The binder covered a patch of bacterial PurS, a subunit of phosphoribosylformylglycinamidine synthase, where an acidic helix end runs into a loop carrying a proline and two isoleucines. Neighbouring strands, a second loop and the start of another helix completed the surface.

Target sequence: MKVKIYVTHKKGILDPQGKTVETALLSLGYKNISGVKIEKYIELEIDGKSKEEAEKQVKKMCDELLSNPIIEQYRFEVEQ

Starting antibody Fv: VH: QVQLQQSGPRLVRPSQTLSLTCAISGDSISNSFAFWSWIRQSPSRGLEWLGRTYYYYTLVNDYAVSVKSRITVNPDTSRNQFTLQLNSVTPEDTALYYCARNGNRKGDTKGHYWGQGTLVTVSS VL: QSALTQPASVSGSPGQSITISCTGTSSDVERYDFFTWYQQHPDKAPKVLLYYDDNRPSGVSSRFSGSKSGNTASLTISGLQAEDQADYHCSSNADGGTVVFGGGTKLTVL

Modelled complex:
């Protein structure tokens, strides 16, 4: 089963990579843009589990490693 | 276990830069499960979080609004330590300074630790 | 000055239970979360008693427990002992990934 995990910054958290990219785009002349964000997209495969078991395992992986709850939030999709 | 050992000058003149070092044993400064923080304590202000440095896919720093214009916290991976620099100090910056490690998510196995403290006096 | 309000002092007798509150009071902060409690004996660094509101590190007595409701965290010390006499601090995650501390509570064991 393929899993797609989206890890994004919480509201108000500084995104240094997003700011760096935004500054570079402004320097290239793209002056009508703002709010550039760089977030994390993680793909993995889980074998030998039901969809429900896979969802529980993915939640645990996010809580233990893939997301820092102080600064980030996550959502995921499990595809058969 | 993790230990945090602080060093640096204990007397700083007004307008100069306060610099402190926190050496880490039992963990790596690059451990993405950890926040590496500086906190100070004074009778007039109690405990005050100053800022932190950490590695989480990239190097990140967060600073308290009250000191953001004057503070830098830098990791040094080769020496496994991190530093506090606080510019343009005044006597109001006189305090007991601590470094600290905090685990930042459930997978952390090392836990929370504070350095021994360094009393820094800012006076002429 | 303090973004978190704690009582200045609390007292109790040996064997009693006491509770220390910590309330987020700044209107500039949308949410207080991930409360941490610290015990500090005289001339010592603070020691973490509880983190993430109610999680107890290894080696911390089960007499210490925590709870949270809204912007208020509570530390409960059951079976009060003489060595519990200390200063108790709270901290919270605040907007922008910053950390704020309470003013501290002096616990006296009578």
């Amino acid at each position: 089963m393929k899993v797609k995990i989206y890890v994004t910054h919480k509201k108000g958290i500084l995104d240094p990579q997003g700011k760096t990219v935004e500054t570079a785009l402004l320097s290239l002349g793209y002056k009508n843009i703002s709010g550039v964000k760089i977030e994390k997209y993680i793909e993995l495969e889980i074998d030998g589990k039901s969809k429900e078991e896979a969802e529980k395992q993915v939640k645990k992986m996010c809580d233990e490693l893939l997301s820092n709850p102080i600064i980030e939030q996550y959502r995921f999709e499990v595809e058969q | 276990q993790v230990q945090l050992q602080q060093s640096g000058p204990r007397l700083v003149r007004p307008s100069q830069t306060l610099s402190l070092t926190c050496a880490i044993s039992g963990d790596s400064i690059s451990n993405s499960f950890a926040f590496w923080s500086w906190i100070r304590q004074s009778p007039s202000r109690g405990l005050e979080w100053l800022g932190r440095t950490y590695y989480y896919y990239t190097l990140v720093n967060d600073y308290a609004v009250s000191v953001k214009s004057r503070i830098t916290v830098n990791p040094d991976t080769s020496r496994n330590q991190f530093t506090l620099q606080l510019n343009s100090v005044t006597p109001e910056d006189t305090a007991l300074y601590y470094c600290a490690r905090n685990g930042n998510r459930k997978g952390d196995t090392k836990g929370h630790y504070w350095g021994q403290g360094t009393l820094v006096t800012v006076s002429s | 000055q303090s973004a978190l309000t704690q009582p200045a002092s609390v007292s109790g007798s040996p064997g009693q239970s006491i509770t220390i509150s910590c309330t987020g009071t700044s209107s500039d902060v949308e949410r207080y979360d991930f409360f941490t409690w610290y015990q500090q004996h005289p001339d010592k660094a603070p020691k973490v008693l509880l983190y993430y509101d109610d999680n107890r590190p290894s080696g911390v007595s089960s007499r210490f427990s925590g709870s949270k409701s809204g912007n208020t965290a509570s530390l409960t010390i059951s079976g009060l002992q003489a060595e519990d006499q200390a200063d108790y601090h709270c901290s919270s995650n605040a907007d922008g990934g910053t950390v704020v501390f309470g003013g501290g509570t002096k616990l006296t064991v009578l």

Every structure and binding outcome described here was predicted by computer, and none was measured. The prefixes H: and L: mark the binder's heavy and light chains, and residues without a prefix belong to the target. Numbering runs sequentially along each chain, not by an antibody scheme. Each variant was built on and compared with the parent, meaning the best design up to that point.

## Variant 1: H:Y56V/L:E30F

H:Tyr56, in CDR-H2, lay against Asn68, Ile71 and Glu72, and hydrogen-bonded to Glu72 and the Asn68 backbone. L:Glu30, in CDR-L1, had no consistent target contact. With both replaced, predicted binding was weaker. No reliable bound arrangement emerged, so the loss could not be traced to particular contacts or to either mutation.

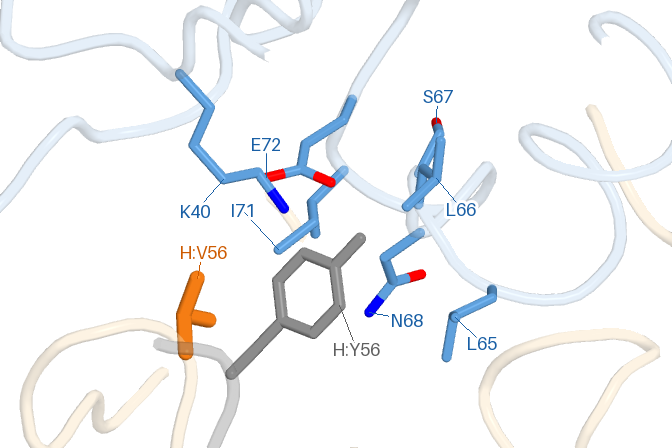
H:Y56V near Asn68, Ile71 and Glu72, with the old side chain in gray, the new one in orange and target residues in blue. Each close-up shows one of several predicted models, with close polar atoms joined by dashes; a bond that most other predictions lack is treated as absent in the text.

## Variant 2: H:N104L

H:Asn104, in CDR-H3, rested against Asn68. Leucine in its place was predicted to impair binding, and the Fv could not be placed with confidence. Leucine is close to asparagine in shape but has no polar group, so it may have been a poor neighbour for the target's amide.

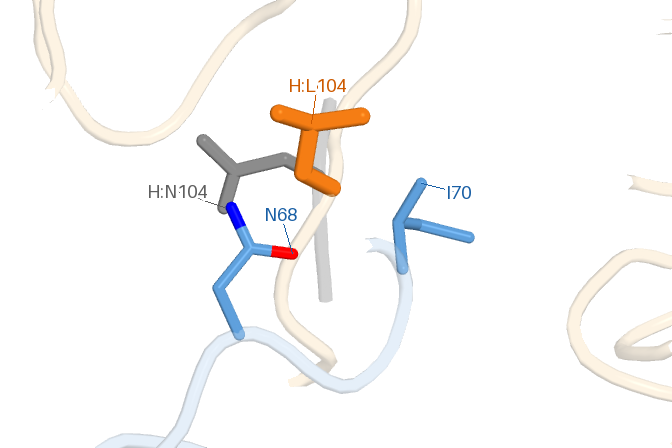
H:N104L with Asn68 and Ile70.

## Variant 3: H:N104K

The same asparagine beside Asn68 became lysine. Predicted binding was greatly reduced, and there was no dependable complex to inspect. A long, charged side chain was probably hard to fit and solvate so close to the target loop.

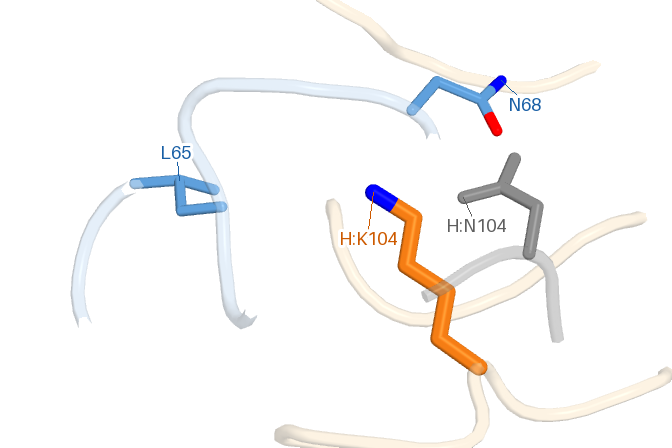
H:N104K with Leu65 and Asn68.

## Variant 4: L:G96M

L:Gly96, in CDR-L3, only grazed Gly12 and Ile13. Methionine left predicted binding essentially unchanged, and the parent was retained. The new side chain settled against Gly12, but this peripheral contact apparently added little.

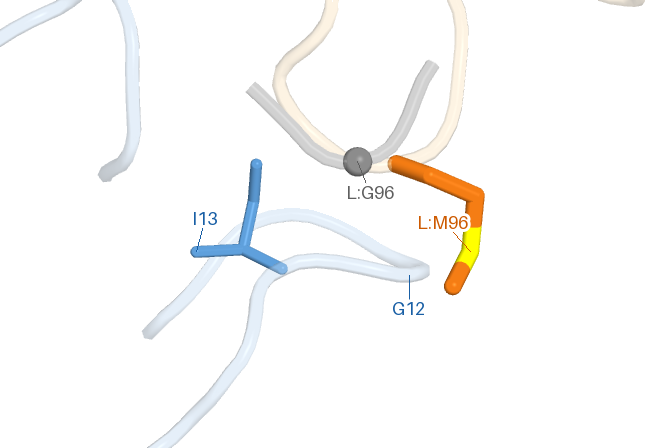
L:G96M with Gly12 and Ile13.

## Variant 5: H:Y56A

Alanine removed the ring of H:Tyr56, which had touched Asn68, Ile71 and Glu72, along with its hydrogen-bonding hydroxyl. Predicted binding stayed about the same, and the mutation was not kept. H:Ala56 merely brushed Ile71, suggesting that the tyrosine had contributed little overall despite looking well connected. Interface hydrogen bonds often do little more than replace bonds to water.

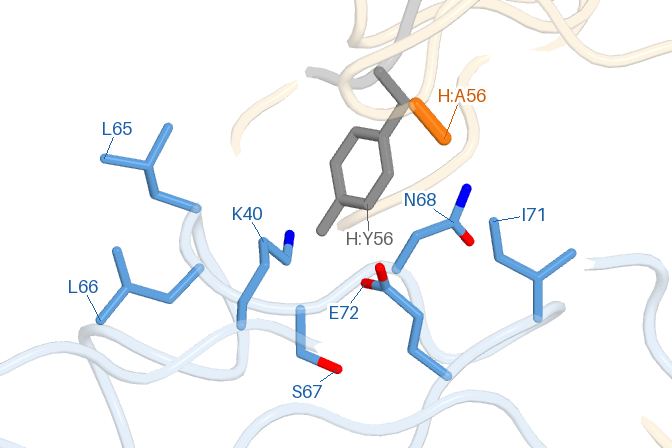
H:Y56A with Asn68, Ile71 and Glu72.

## Variant 6: H:Y56F/H:Y57L

This pair took the hydroxyl from H:Tyr56, the hydrogen-bond partner of Asn68 and Glu72, and the ring from H:Tyr57, which leaned on Lys40. The modelled interface deteriorated, leaving the contacts uncertain. Since alanine had been tolerated at H:56, suspicion fell on the loss of H:Tyr57, although neither mutation was tested alone.

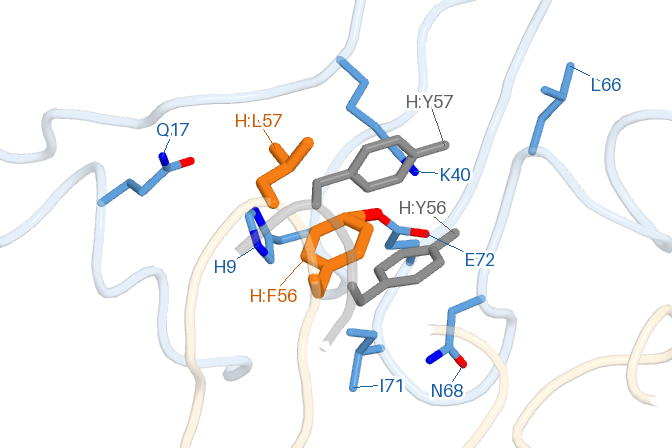
H:Y56F/H:Y57L with Lys40, Asn68, Ile71 and Glu72.

## Variant 7: L:F34Y

L:Phe34, in CDR-L1, covered Pro69 and Ile70. Adding a hydroxyl made no appreciable difference to predicted binding, so phenylalanine stayed. Tyrosine touched the same residues, which suggested that the shared ring did the packing.

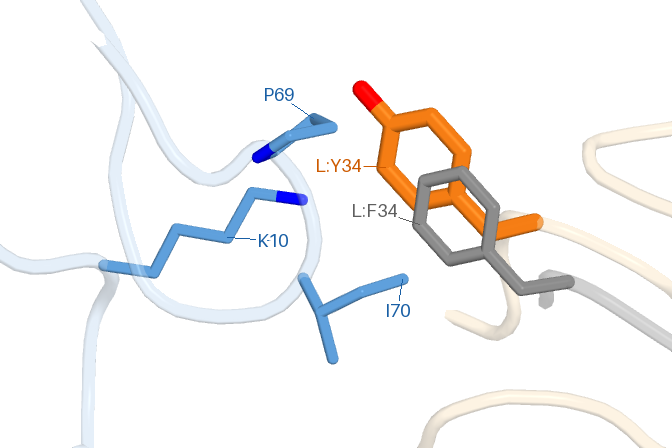
L:F34Y with Lys10, Pro69 and Ile70.

## Variant 8: H:F35K/L:G96V

H:Phe35, in CDR-H1, sat against Ile70, while L:Gly96 skimmed Gly12 and Ile13. Together the mutations were expected to hurt badly. No trustworthy complex was obtained. Putting a charge against the hydrophobic Ile70 was a plausible cause, though valine could also have strained a loop built around glycine.

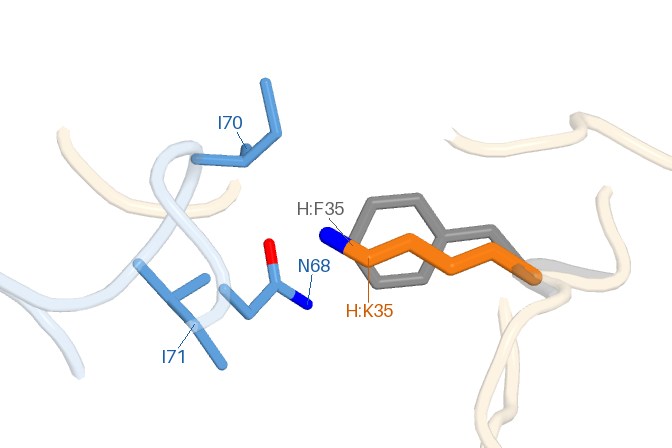
H:F35K, laid onto the parent's pose, with Asn68, Ile70 and Ile71.

## Variant 9: H:N104T

Threonine replaced H:Asn104 next to Asn68. Predicted binding was about level with the parent, which stayed in place. H:Thr104 still touched Asn68, and H:Arg105 gained packing against Ser67 and a hydrogen bond to its backbone, without evident benefit. Set beside leucine and lysine, this pointed to a preference for small polar side chains at H:104.

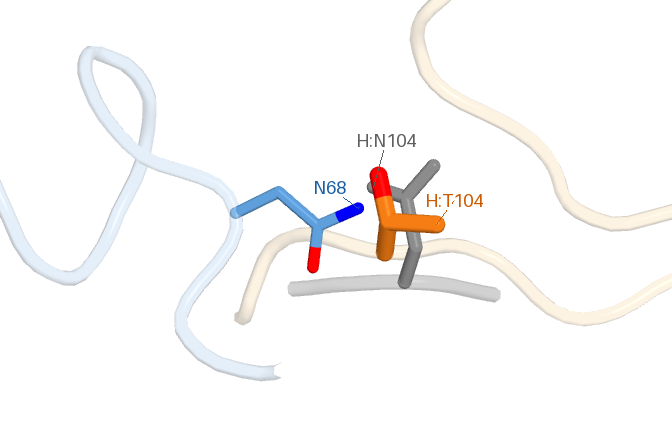
H:N104T with Asn68.

## Variant 10: H:Y54L/H:N104S

H:Tyr54, in CDR-H2, contacted Ile71, and H:Asn104 contacted Asn68. Predicted binding was reduced for the double mutant, whose position on the target was uncertain. Serine resembles the tolerated threonine, so losing the aromatic cover on Ile71 seemed the likelier cause, but the two effects were not separated.

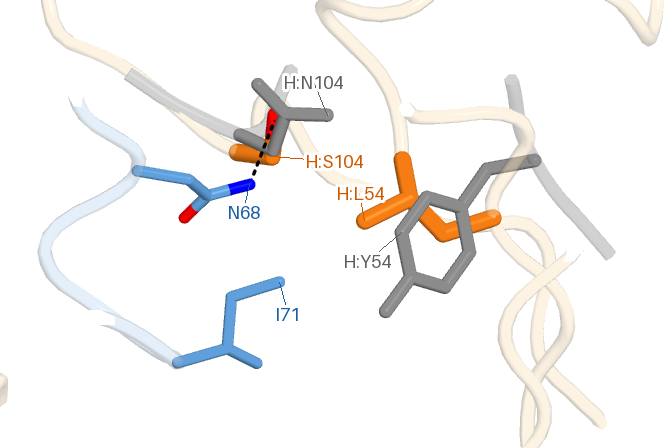
H:Y54L/H:N104S with Asn68 and Ile71.

## Variant 11: H:Y56K

Lysine took the place of H:Tyr56, which had packed among Asn68, Ile71 and Glu72. This was predicted to improve binding, and the variant became the parent. H:Lys56 formed a salt bridge with Glu72 and a hydrogen bond to His9. Simply removing the ring with alanine had been neutral, so the gain probably came from a positive charge on a side chain long enough to reach these strand residues.

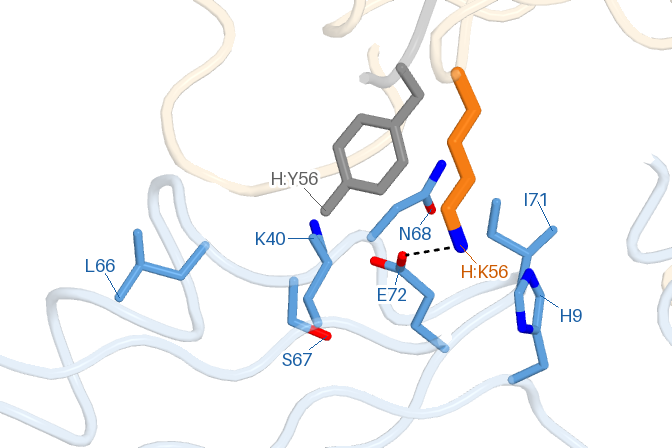
H:Y56K with His9, Asn68, Ile71 and Glu72.

## Variant 12: H:L59F

H:Leu59, in CDR-H2, made no lasting contact with PurS. With phenylalanine there, the modelled interface improved, and the mutation was carried forward alongside H:Y56K. H:Phe59 did not engage the target either. Elsewhere, L:Tyr52 regained a contact with Ile70 seen in the starting design. An indirect effect on loop shape was possible, but the contacts gave no clear explanation.

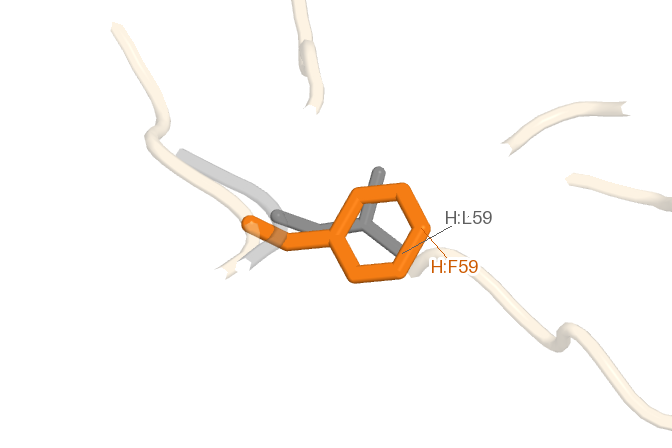
H:L59F, with no target residue close enough to be drawn.

## Variant 13: H:K56V/L:N93E

H:Lys56 bonded to His9 and Glu72, and L:Asn93, in CDR-L3, lay against Ile70. Replacing both made predicted binding much weaker. H:Val56 scarcely reached Ile71, L:Glu93 remained against Ile70, and H:Lys106 lost its packing and backbone hydrogen bond with Asp63. Removing the salt bridge and placing a carboxylate against a hydrophobic side chain could both have contributed.

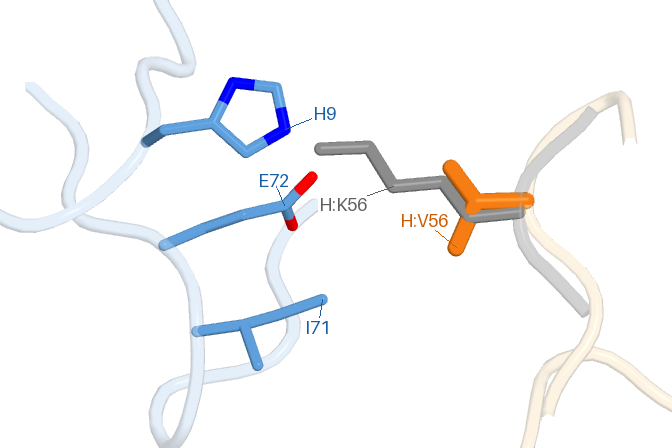
H:K56V with His9, Ile71 and Glu72.

## Variant 14: L:Y52D

In the parent, L:Tyr52 of CDR-L2 touched Pro69 and Ile70. Aspartate was expected neither to help nor to hurt, and was not adopted. It had no stable contact with the target, so the tyrosine's packing appeared dispensable, perhaps because L:Phe34 covered the same residues.

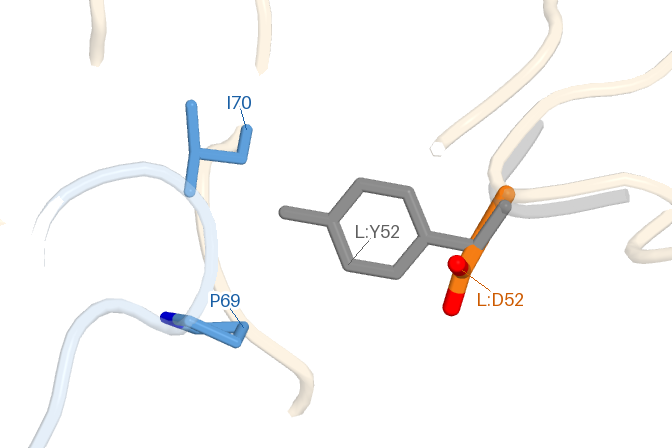
L:Y52D with Pro69 and Ile70.

## Variant 15: H:N31S/H:T109K

Neither H:Asn31 in CDR-H1 nor H:Thr109 in CDR-H3 touched the target consistently. Predicted binding was stronger with serine and lysine, and both passed into the new parent. The new residues also made no steady contact, so the interface did not explain the gain, and neither mutation could be credited alone.

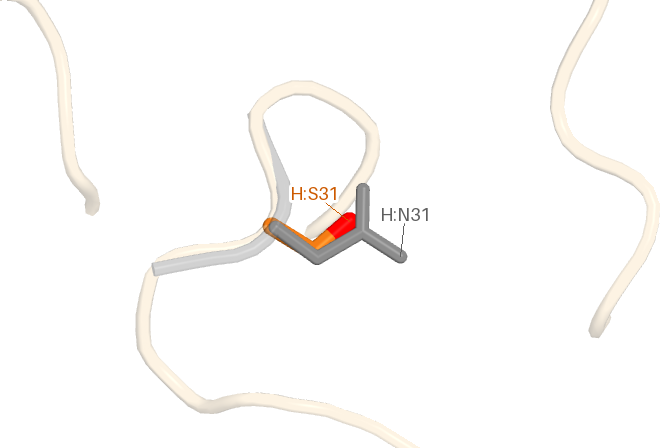
H:N31S, with no target residue near enough to show.

## Variant 16: H:F35Q/L:G96N

Amide side chains replaced H:Phe35, on Ile70, and L:Gly96, at the fringe of Gly12 and Ile13. The modelled interface deteriorated sharply. H:Gln35 still reached Ile70, while L:Asn96 only grazed Lys11, Gly12 and Ile13. As with lysine earlier, a polar group was probably a poor substitute for the ring, although both variants had also changed L:Gly96.

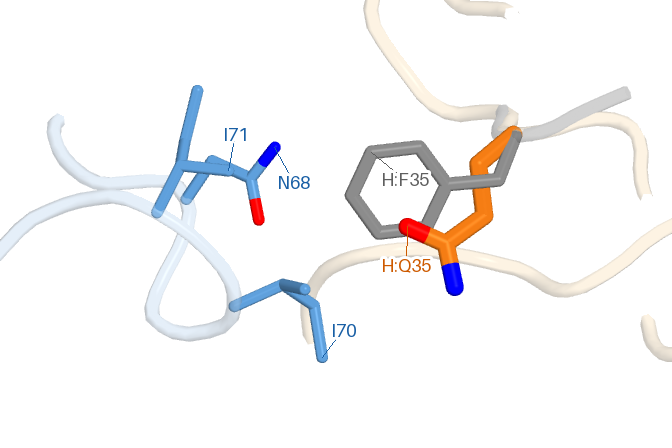
H:F35Q with Asn68, Ile70 and Ile71.

## Variant 17: H:N104Y/H:G107A

Within CDR-H3, H:Asn104 met Asn68, and H:Gly107 shared a backbone-to-backbone hydrogen bond with Glu64. Enlarging both was predicted to impair binding severely. H:Ala107 kept the hydrogen bond, but H:Tyr104 lay against Ile70 instead of Asn68. H:Arg105 lost its contact with Glu64, and H:Lys106 lost its packing and backbone bond with Asp63. Extra bulk at either position may have shifted the loop along the helix end.

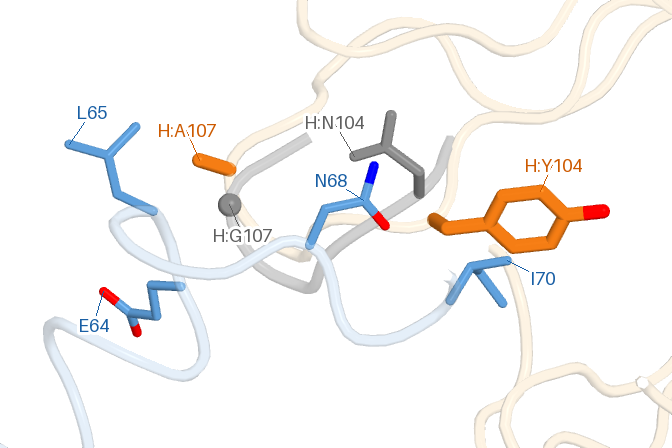
H:N104Y/H:G107A with Glu64, Leu65, Asn68 and Ile70.

## Variant 18: L:P57S

L:Pro57, in CDR-L2, had no regular partner on the target. Predicted binding was effectively unchanged with serine, and proline was retained. Serine found no partner either, and a contact between H:Val60 and Leu14 disappeared at little apparent cost.

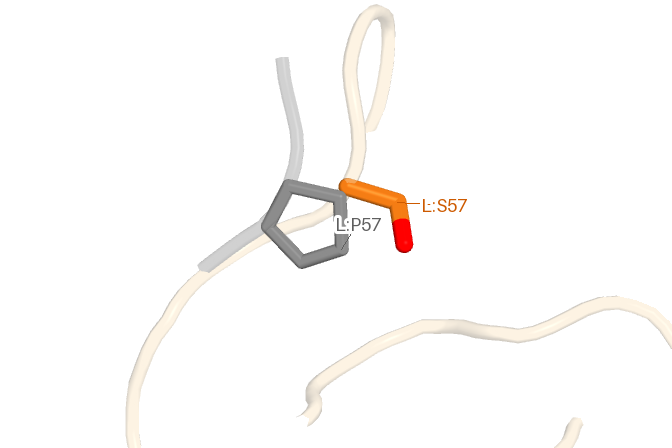
L:P57S, with no target residue within drawing distance.

## The final design

The best design was variant 15, carrying H:N31S/H:Y56K/H:L59F/H:T109K with the original light chain. Its predicted binding was much stronger than that of the starting Fv, and its interface was modelled with moderate confidence. Of the new residues, only H:Lys56 contacted PurS steadily.

Final sequence: VH: QVQLQQSGPRLVRPSQTLSLTCAISGDSISSSFAFWSWIRQSPSRGLEWLGRTYYKYTFVNDYAVSVKSRITVNPDTSRNQFTLQLNSVTPEDTALYYCARNGNRKGDKKGHYWGQGTLVTVSS VL: QSALTQPASVSGSPGQSITISCTGTSSDVERYDFFTWYQQHPDKAPKVLLYYDDNRPSGVSSRFSGSKSGNTASLTISGLQAEDQADYHCSSNADGGTVVFGGGTKLTVL

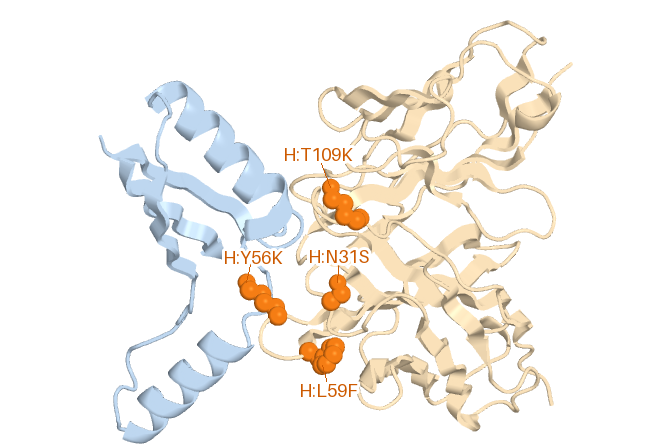
The whole final complex, with the target in pale blue, the binder in pale orange and side chains that differ from the start as orange spheres.

## What PurS wanted from a binder

The predictions favored aromatic cover over the hydrophobic loop, with H:Phe35 on Ile70, H:Tyr54 on Ile71, and phenylalanine or tyrosine at L:34 over Pro69 and Ile70. They also leaned toward keeping H:Tyr57 against Lys40 and Gln17. The evidence for H:35, H:54 and H:57 came only from paired mutations.

Around that loop, they favored lysine at H:56 to meet Glu72 and His9, and a small polar residue, asparagine or threonine, at H:104 beside Asn68. The following stretch, H:Arg105 to H:Gly107, hydrogen-bonded to the target backbone from Asp63 to Leu65 and looked worth preserving. H:L59F and the H:N31S/H:T109K pair were favored for reasons the contacts did not reveal, while L:52, L:57 and L:96 each tolerated the substitution tested there alone.

The predictions argued against leucine or lysine at H:104. Less certainly, they also disfavored added bulk at H:104 and H:107 together, polar or charged replacements for H:Phe35, and an acid at L:93 facing Ile70.